Student: How can a small helical binder grip a sheet where greasy side chains lie among charged ones, with polar loops around the rim? The target is a DUF1579 domain-containing protein from an unclassified member of candidate division Zixibacteria.

Target: MKKVPTAVLAFMLMAGTVQAQSSLLKFFEGEWEGTVKDFDAKGKEIQKLKARRVLRFVSPDTLRGTYQIFGPNLEGKPLQIEVIAAQKGFIYKQVGRVYSGNFKDKTFTFQGKDENEVEVKLSHYFMGEDMEYFTVEQTDPATKVKIIRLQGVFKLKKD

Starting minibinder: MRELTDAEKRMAEFDKLFEKPSAVKYISEVLGIDESKARDFIKKVKSGDEKAVLAMRVVMNLPM

Tutor: It has to cover nonpolar surface without burying charges that have no partner. Every structure and change in binding here is computed, and none is measured. Each round edits the template, meaning the best design so far.

Student: What does D6->E, in the binder's first helix, do?

Tutor: Predicted binding is about the same. Neither acid makes steady contact with the target. A salt bridge from binder E29 to target K77 disappears at no evident cost, and the template keeps D6.

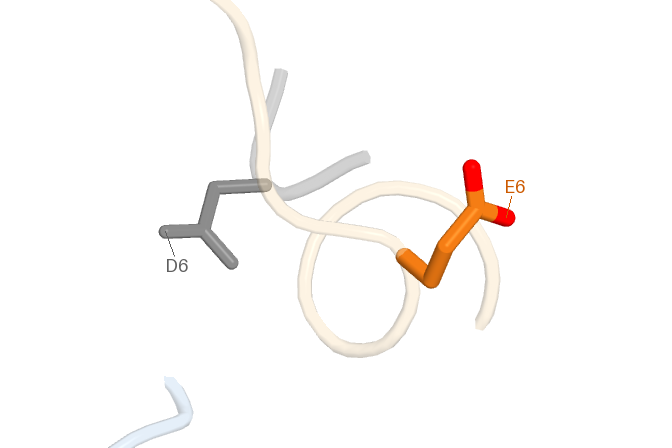
D6->E, with the old side chain gray and the new one orange; target residues, blue in these close-ups, are too distant to be drawn here. These views use one predicted model apiece and draw its polar contacts as dashes; only those that persist from model to model count as bonds in the text.

Student: And L31->Y, in the second helix?

Tutor: It comes out behind in the prediction. The leucine only grazes target L74, and the tyrosine variant has no reliable placement on the target. The larger ring may fit poorly, but the contacts don't say.

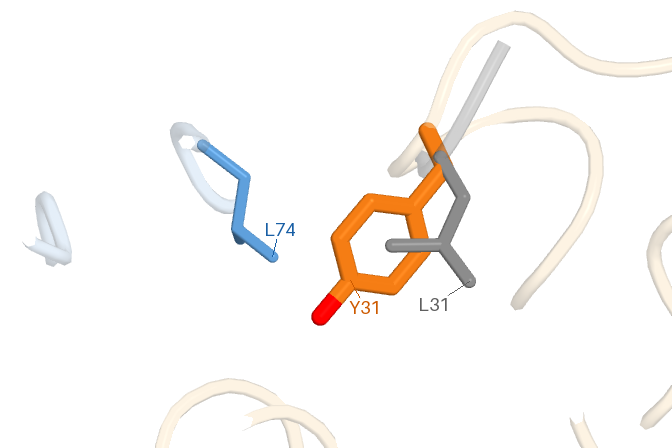
L31->Y beside target L74.

Student: What about M64->E, at the binder's C-terminus?

Tutor: The model makes it far less likely to bind. Methionine lies against target V36, A51, Y67, I69, F134 and F154, a largely nonpolar patch. With glutamate, no trustworthy complex emerges, probably because a charge there gives up water and gains little in return.

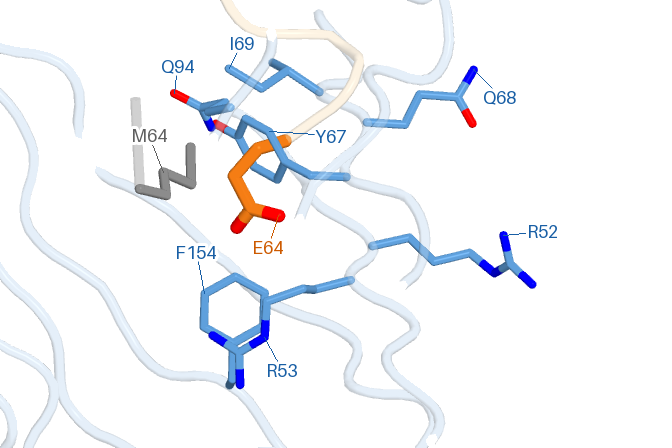
M64->E among target residues including Y67, I69 and F154.

Student: How does K16->F fare in the first helix?

Tutor: It is computed to be unfavorable. Lysine rests against target E115 and N116, while the phenylalanine variant cannot be placed with confidence. A flexible, positive side chain plausibly suits that acidic, polar loop better.

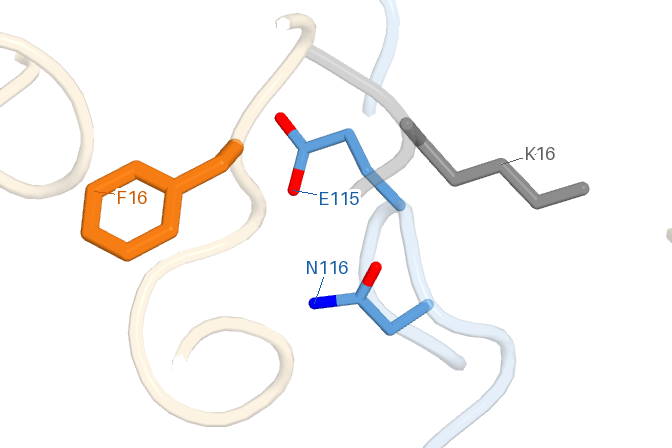
K16->F near target E115 and N116.

Student: Next is L17->F + Y26->R, in the first and second helices.

Tutor: Predicted binding is stronger, and both edits enter the template. Binder L17 has no steady contact, whereas F17 lies against target E115 and makes a backbone hydrogen bond to N116. Binder Y26 only brushes target K77. R26 forms a salt bridge with target E115, hydrogen-bonds to the backbone of V95 and rests on R97 despite their like charges.

The whole binder also shifts, with its second helix leaving target K77 for V95. Since the edits arrive together, neither can take the credit alone.

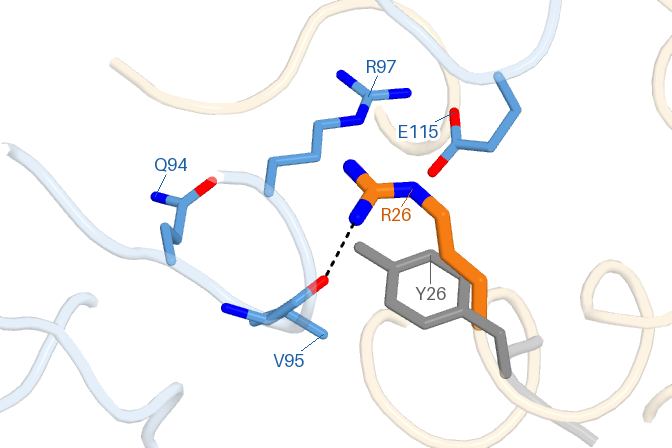
Y26->R with target Q94, V95, R97 and E115.

Student: What happens with K51->Y, in the fourth helix?

Tutor: Predicted binding is much weaker. Lysine sits against target N73, and with tyrosine the binder's position becomes uncertain. That loop may accommodate a slender chain better than a rigid ring, though the lost contact hardly explains so large a drop.

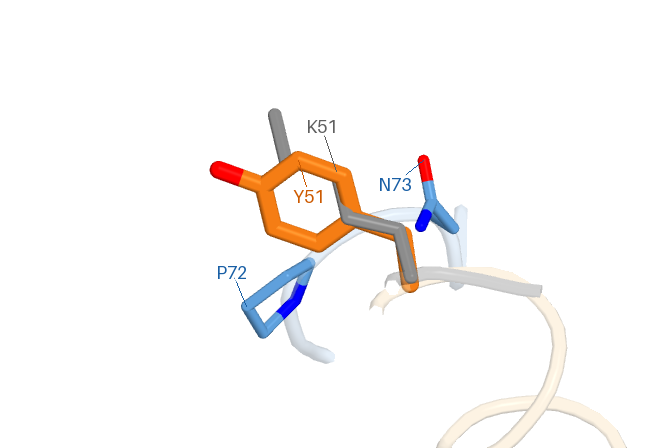
K51->Y beside target P72 and N73.

Student: And V58->E + M60->W, further along that helix?

Tutor: The pair falls behind in the prediction. Binder V58 touches target I69 and L74. E58 loses I69 but reaches L49 and hydrogen-bonds to the loop at N73 and L74. Binder W60 keeps the backbone bond to target R97 and adds contact with D114, E115 and N116. Putting a charge among nonpolar groups may cost more than these additions repay, but the tryptophan could also be responsible.

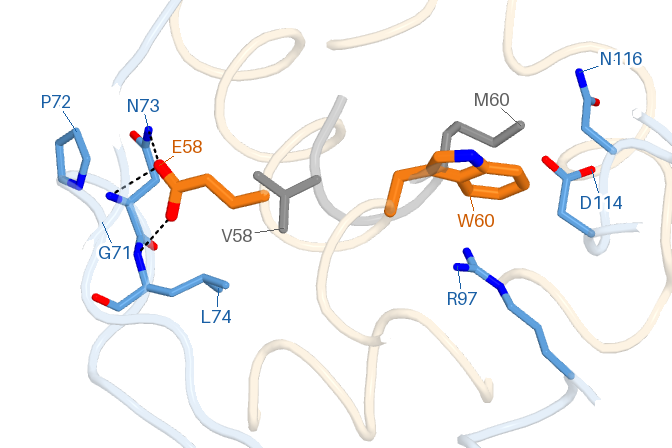
V58->E + M60->W with target residues including N73, L74, R97 and D114.

Student: What of K20->F + L62->I, both in loops?

Tutor: That variant is less likely to bind, by the model. Binder F20 touches target E115 and N116, but lacks the lysine's positive charge beside the acid. Binder I62 meets target I69, while the backbone hydrogen bond that L62 makes to target R97 is gone. Either loss could matter.

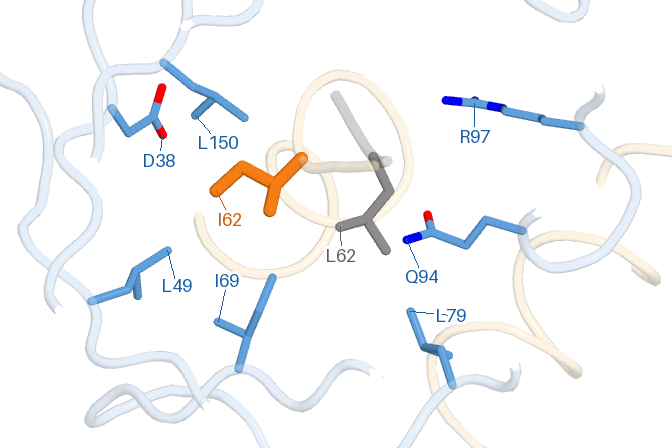
L62->I among target residues including I69, L79 and R97.

Student: Now R26->F, in the second helix?

Tutor: The computed effect is unfavorable. Phenylalanine rests on target V95, but cannot reproduce arginine's salt bridge to E115 or its hydrogen bond to the V95 backbone. This single edit suggests that a long, charged hydrogen-bond donor serves better here than a ring, so R26 stays.

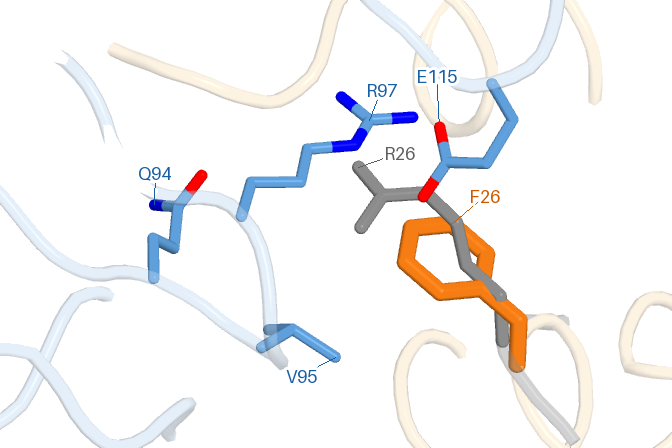
R26->F with target Q94, V95, R97 and E115.

Student: How about E13->D, in the first helix?

Tutor: The prediction is essentially level. Both residues make a backbone hydrogen bond to target N116, which needs no particular side chain. The shorter acid avoids the close approach to negatively charged target D114, without evident benefit. E13 remains.

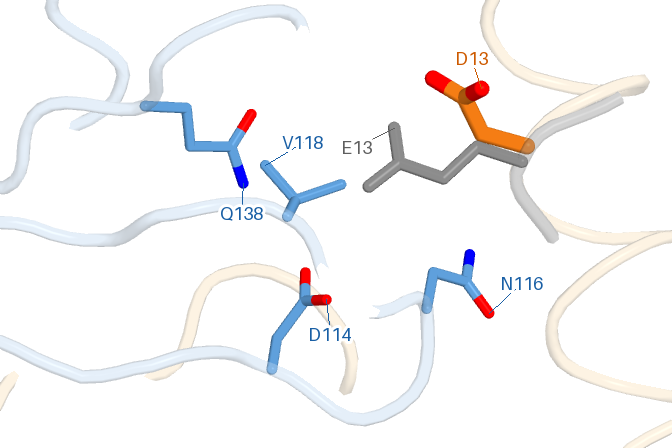
E13->D near target D114, N116 and Q138.

Student: What does R26->F + M64->F give?

Tutor: Weaker predicted binding. Binder F26 again trades arginine's polar bonds for contact with target V95. Binder M64 in this template touches target Y67, while F64 also reaches I69, F134 and L150, and both make a backbone bond to Y92. R26->F is already unfavorable alone, so the ring at 64 cannot be blamed. Its wider contact does not rescue the pair.

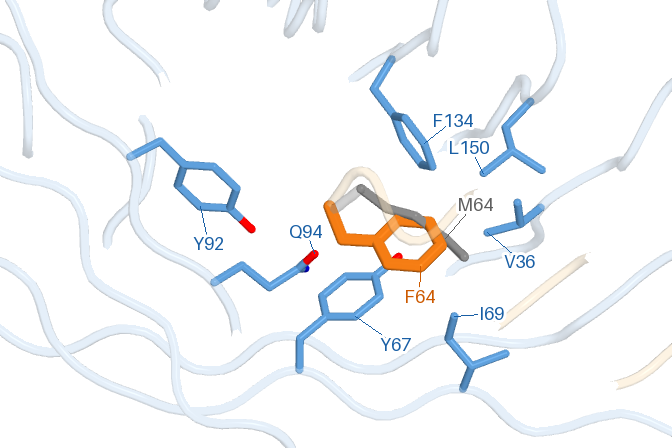
M64->F among target residues including Y67, I69, F134 and L150.

Student: And E29->T, in the second helix?

Tutor: It comes out ahead in the prediction and joins the template. Both side chains lie against target V95, so the contacts alone don't explain the gain. A small, uncharged residue with a methyl group may be a better neighbor for valine than a carboxylate is.

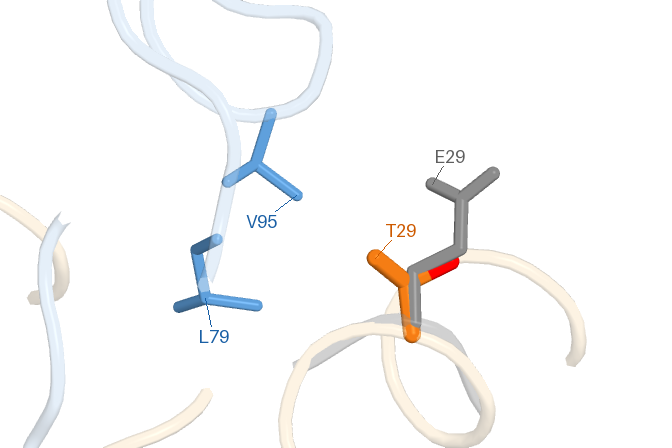
E29->T near target L79 and V95.

Student: What does D6->E do on this template?

Tutor: The model finds little difference. Binder D6 now lies against target D40, despite their like charges, hydrogen-bonds to the A41 backbone and forms a salt bridge with R149. E6 merely skims target A41 and K42. Those bonds appear to add little overall, and D6 stays.

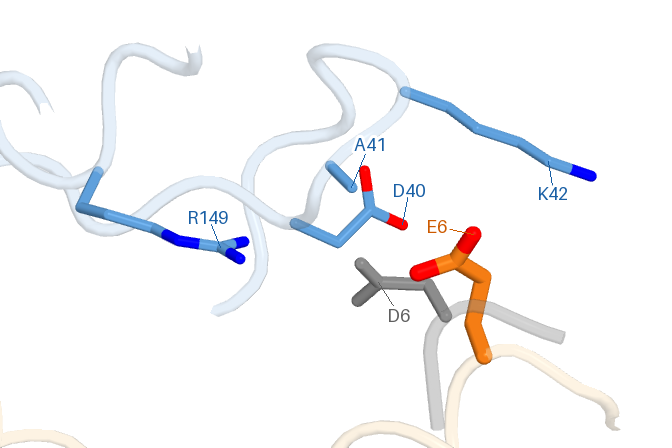
D6->E with target D40, A41, K42 and R149.

Student: What about F17->Y, in the first helix?

Tutor: By the model, it is less likely to bind. Tyrosine still touches target E115, but the backbone bond to N116 goes, as does the contact between binder M64 and target V36. The added hydroxyl may nudge the binder out of place without finding a partner of its own.

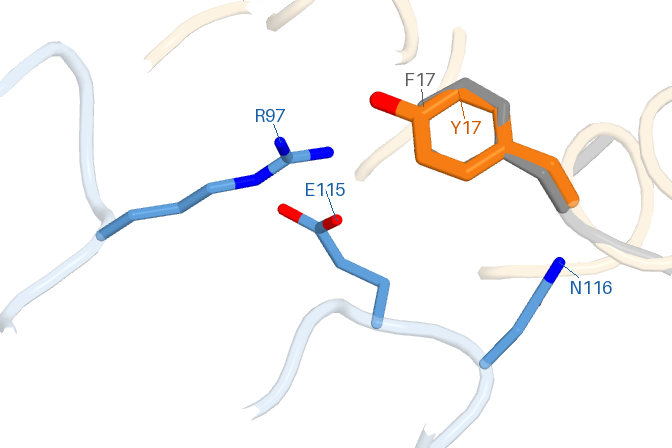
F17->Y near target R97, E115 and N116.

Student: Then G32->K + K51->R, in a loop and the fourth helix?

Tutor: Together they are computed to be strongly unfavorable. In the template, binder G32 just reaches target K77 and binder K51 rests on target N73. The variant has no dependable binding arrangement. Lysine at 32 might repel target K77 or strain a turn that needs glycine, and arginine at 51 might be too bulky. These effects cannot be separated.

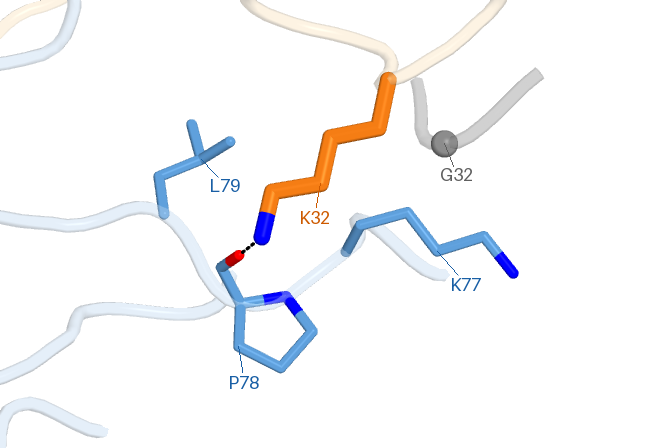
G32->K beside target K77, P78 and L79.

Student: How does F17->K + R57->W, in the first and fourth helices, turn out?

Tutor: It lands far behind in the prediction. Binder F17 normally lies on target E115. Binder R57 forms a salt bridge with target D38, hydrogen-bonds to the F39 backbone and rests on I46. Tryptophan cannot supply that charge pairing, which may be why no credible complex is found, but losing the ring at 17 could contribute too.

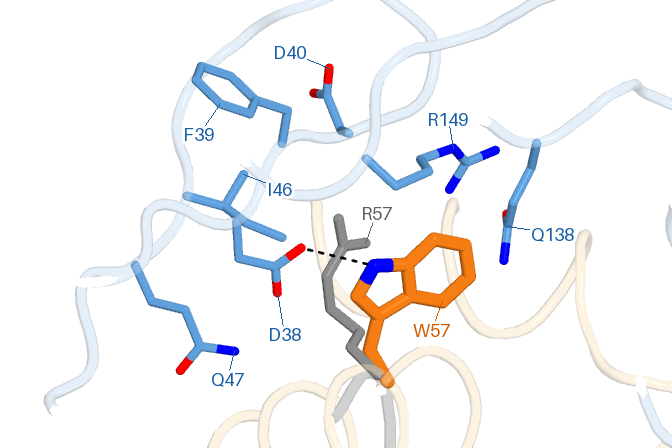
R57->W among target residues including D38, F39, I46 and R149.

Student: And N61->I, in the fourth helix?

Tutor: The binder becomes more likely to bind, by the model, and the edit is kept. Asparagine hydrogen-bonds to target Q138 and touches L150. Isoleucine gives up that bond but nestles against target V136, Q138, R149 and L150. Covering this partly nonpolar surface seems to be worth more, even though binder D6 also loses its salt bridge to target R149 and binder F17 its backbone bond to target N116.

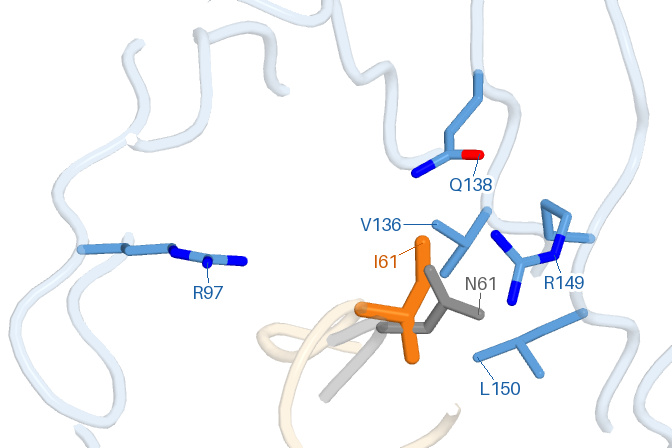
N61->I with target residues including V136, Q138, R149 and L150.

Student: Which design is best overall?

Tutor: The one carrying L17->F + Y26->R + E29->T + N61->I. Its predicted binding is much stronger than the starting design's, and its interface is modelled with confidence.

Final minibinder: MRELTDAEKRMAEFDKFFEKPSAVKRISTVLGIDESKARDFIKKVKSGDEKAVLAMRVVMILPM

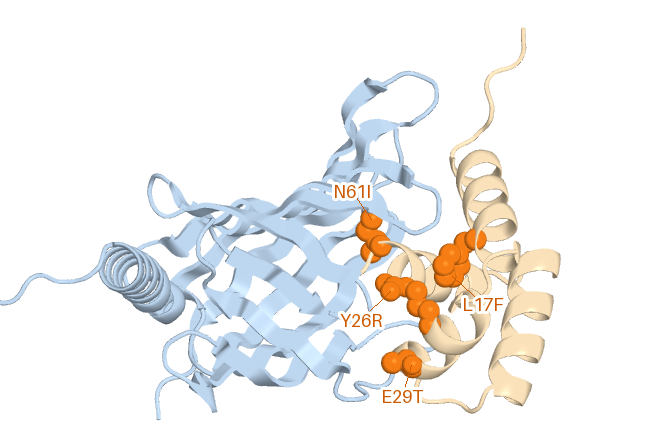
The final complex, with the target pale blue, the binder pale orange and side chains that differ from the start as orange spheres.

Student: So what does this target want from a binder?

Tutor: The predictions favor a nonpolar fourth-helix end and tail laid across the sheet. Binder I61 covers target V136 and L150, binder V58 and L62 meet target I69, binder P63 rests on target Y92 and Y99, and binder M64 sits among target V36, Y67 and F134. A charge at 64 is strongly disfavored.

Around that core, they favor phenylalanine at binder 17 against target E115, and arginine at 26 and a small, neutral threonine at 29 against target V95. R26 keeps its hydrogen bond to that valine's backbone in the final model, though its salt bridge is no longer seen. Binder R57 pairs with target D38 and looks worth keeping, although it is never changed alone.

The model disfavors aromatic replacements at binder 16, 26, 31 and 51, and tyrosine at 17, while either acid serves at 6 and 13. Extra contacts alone do not promise stronger predicted binding, and matching each side chain to the chemistry beneath it seems to matter more.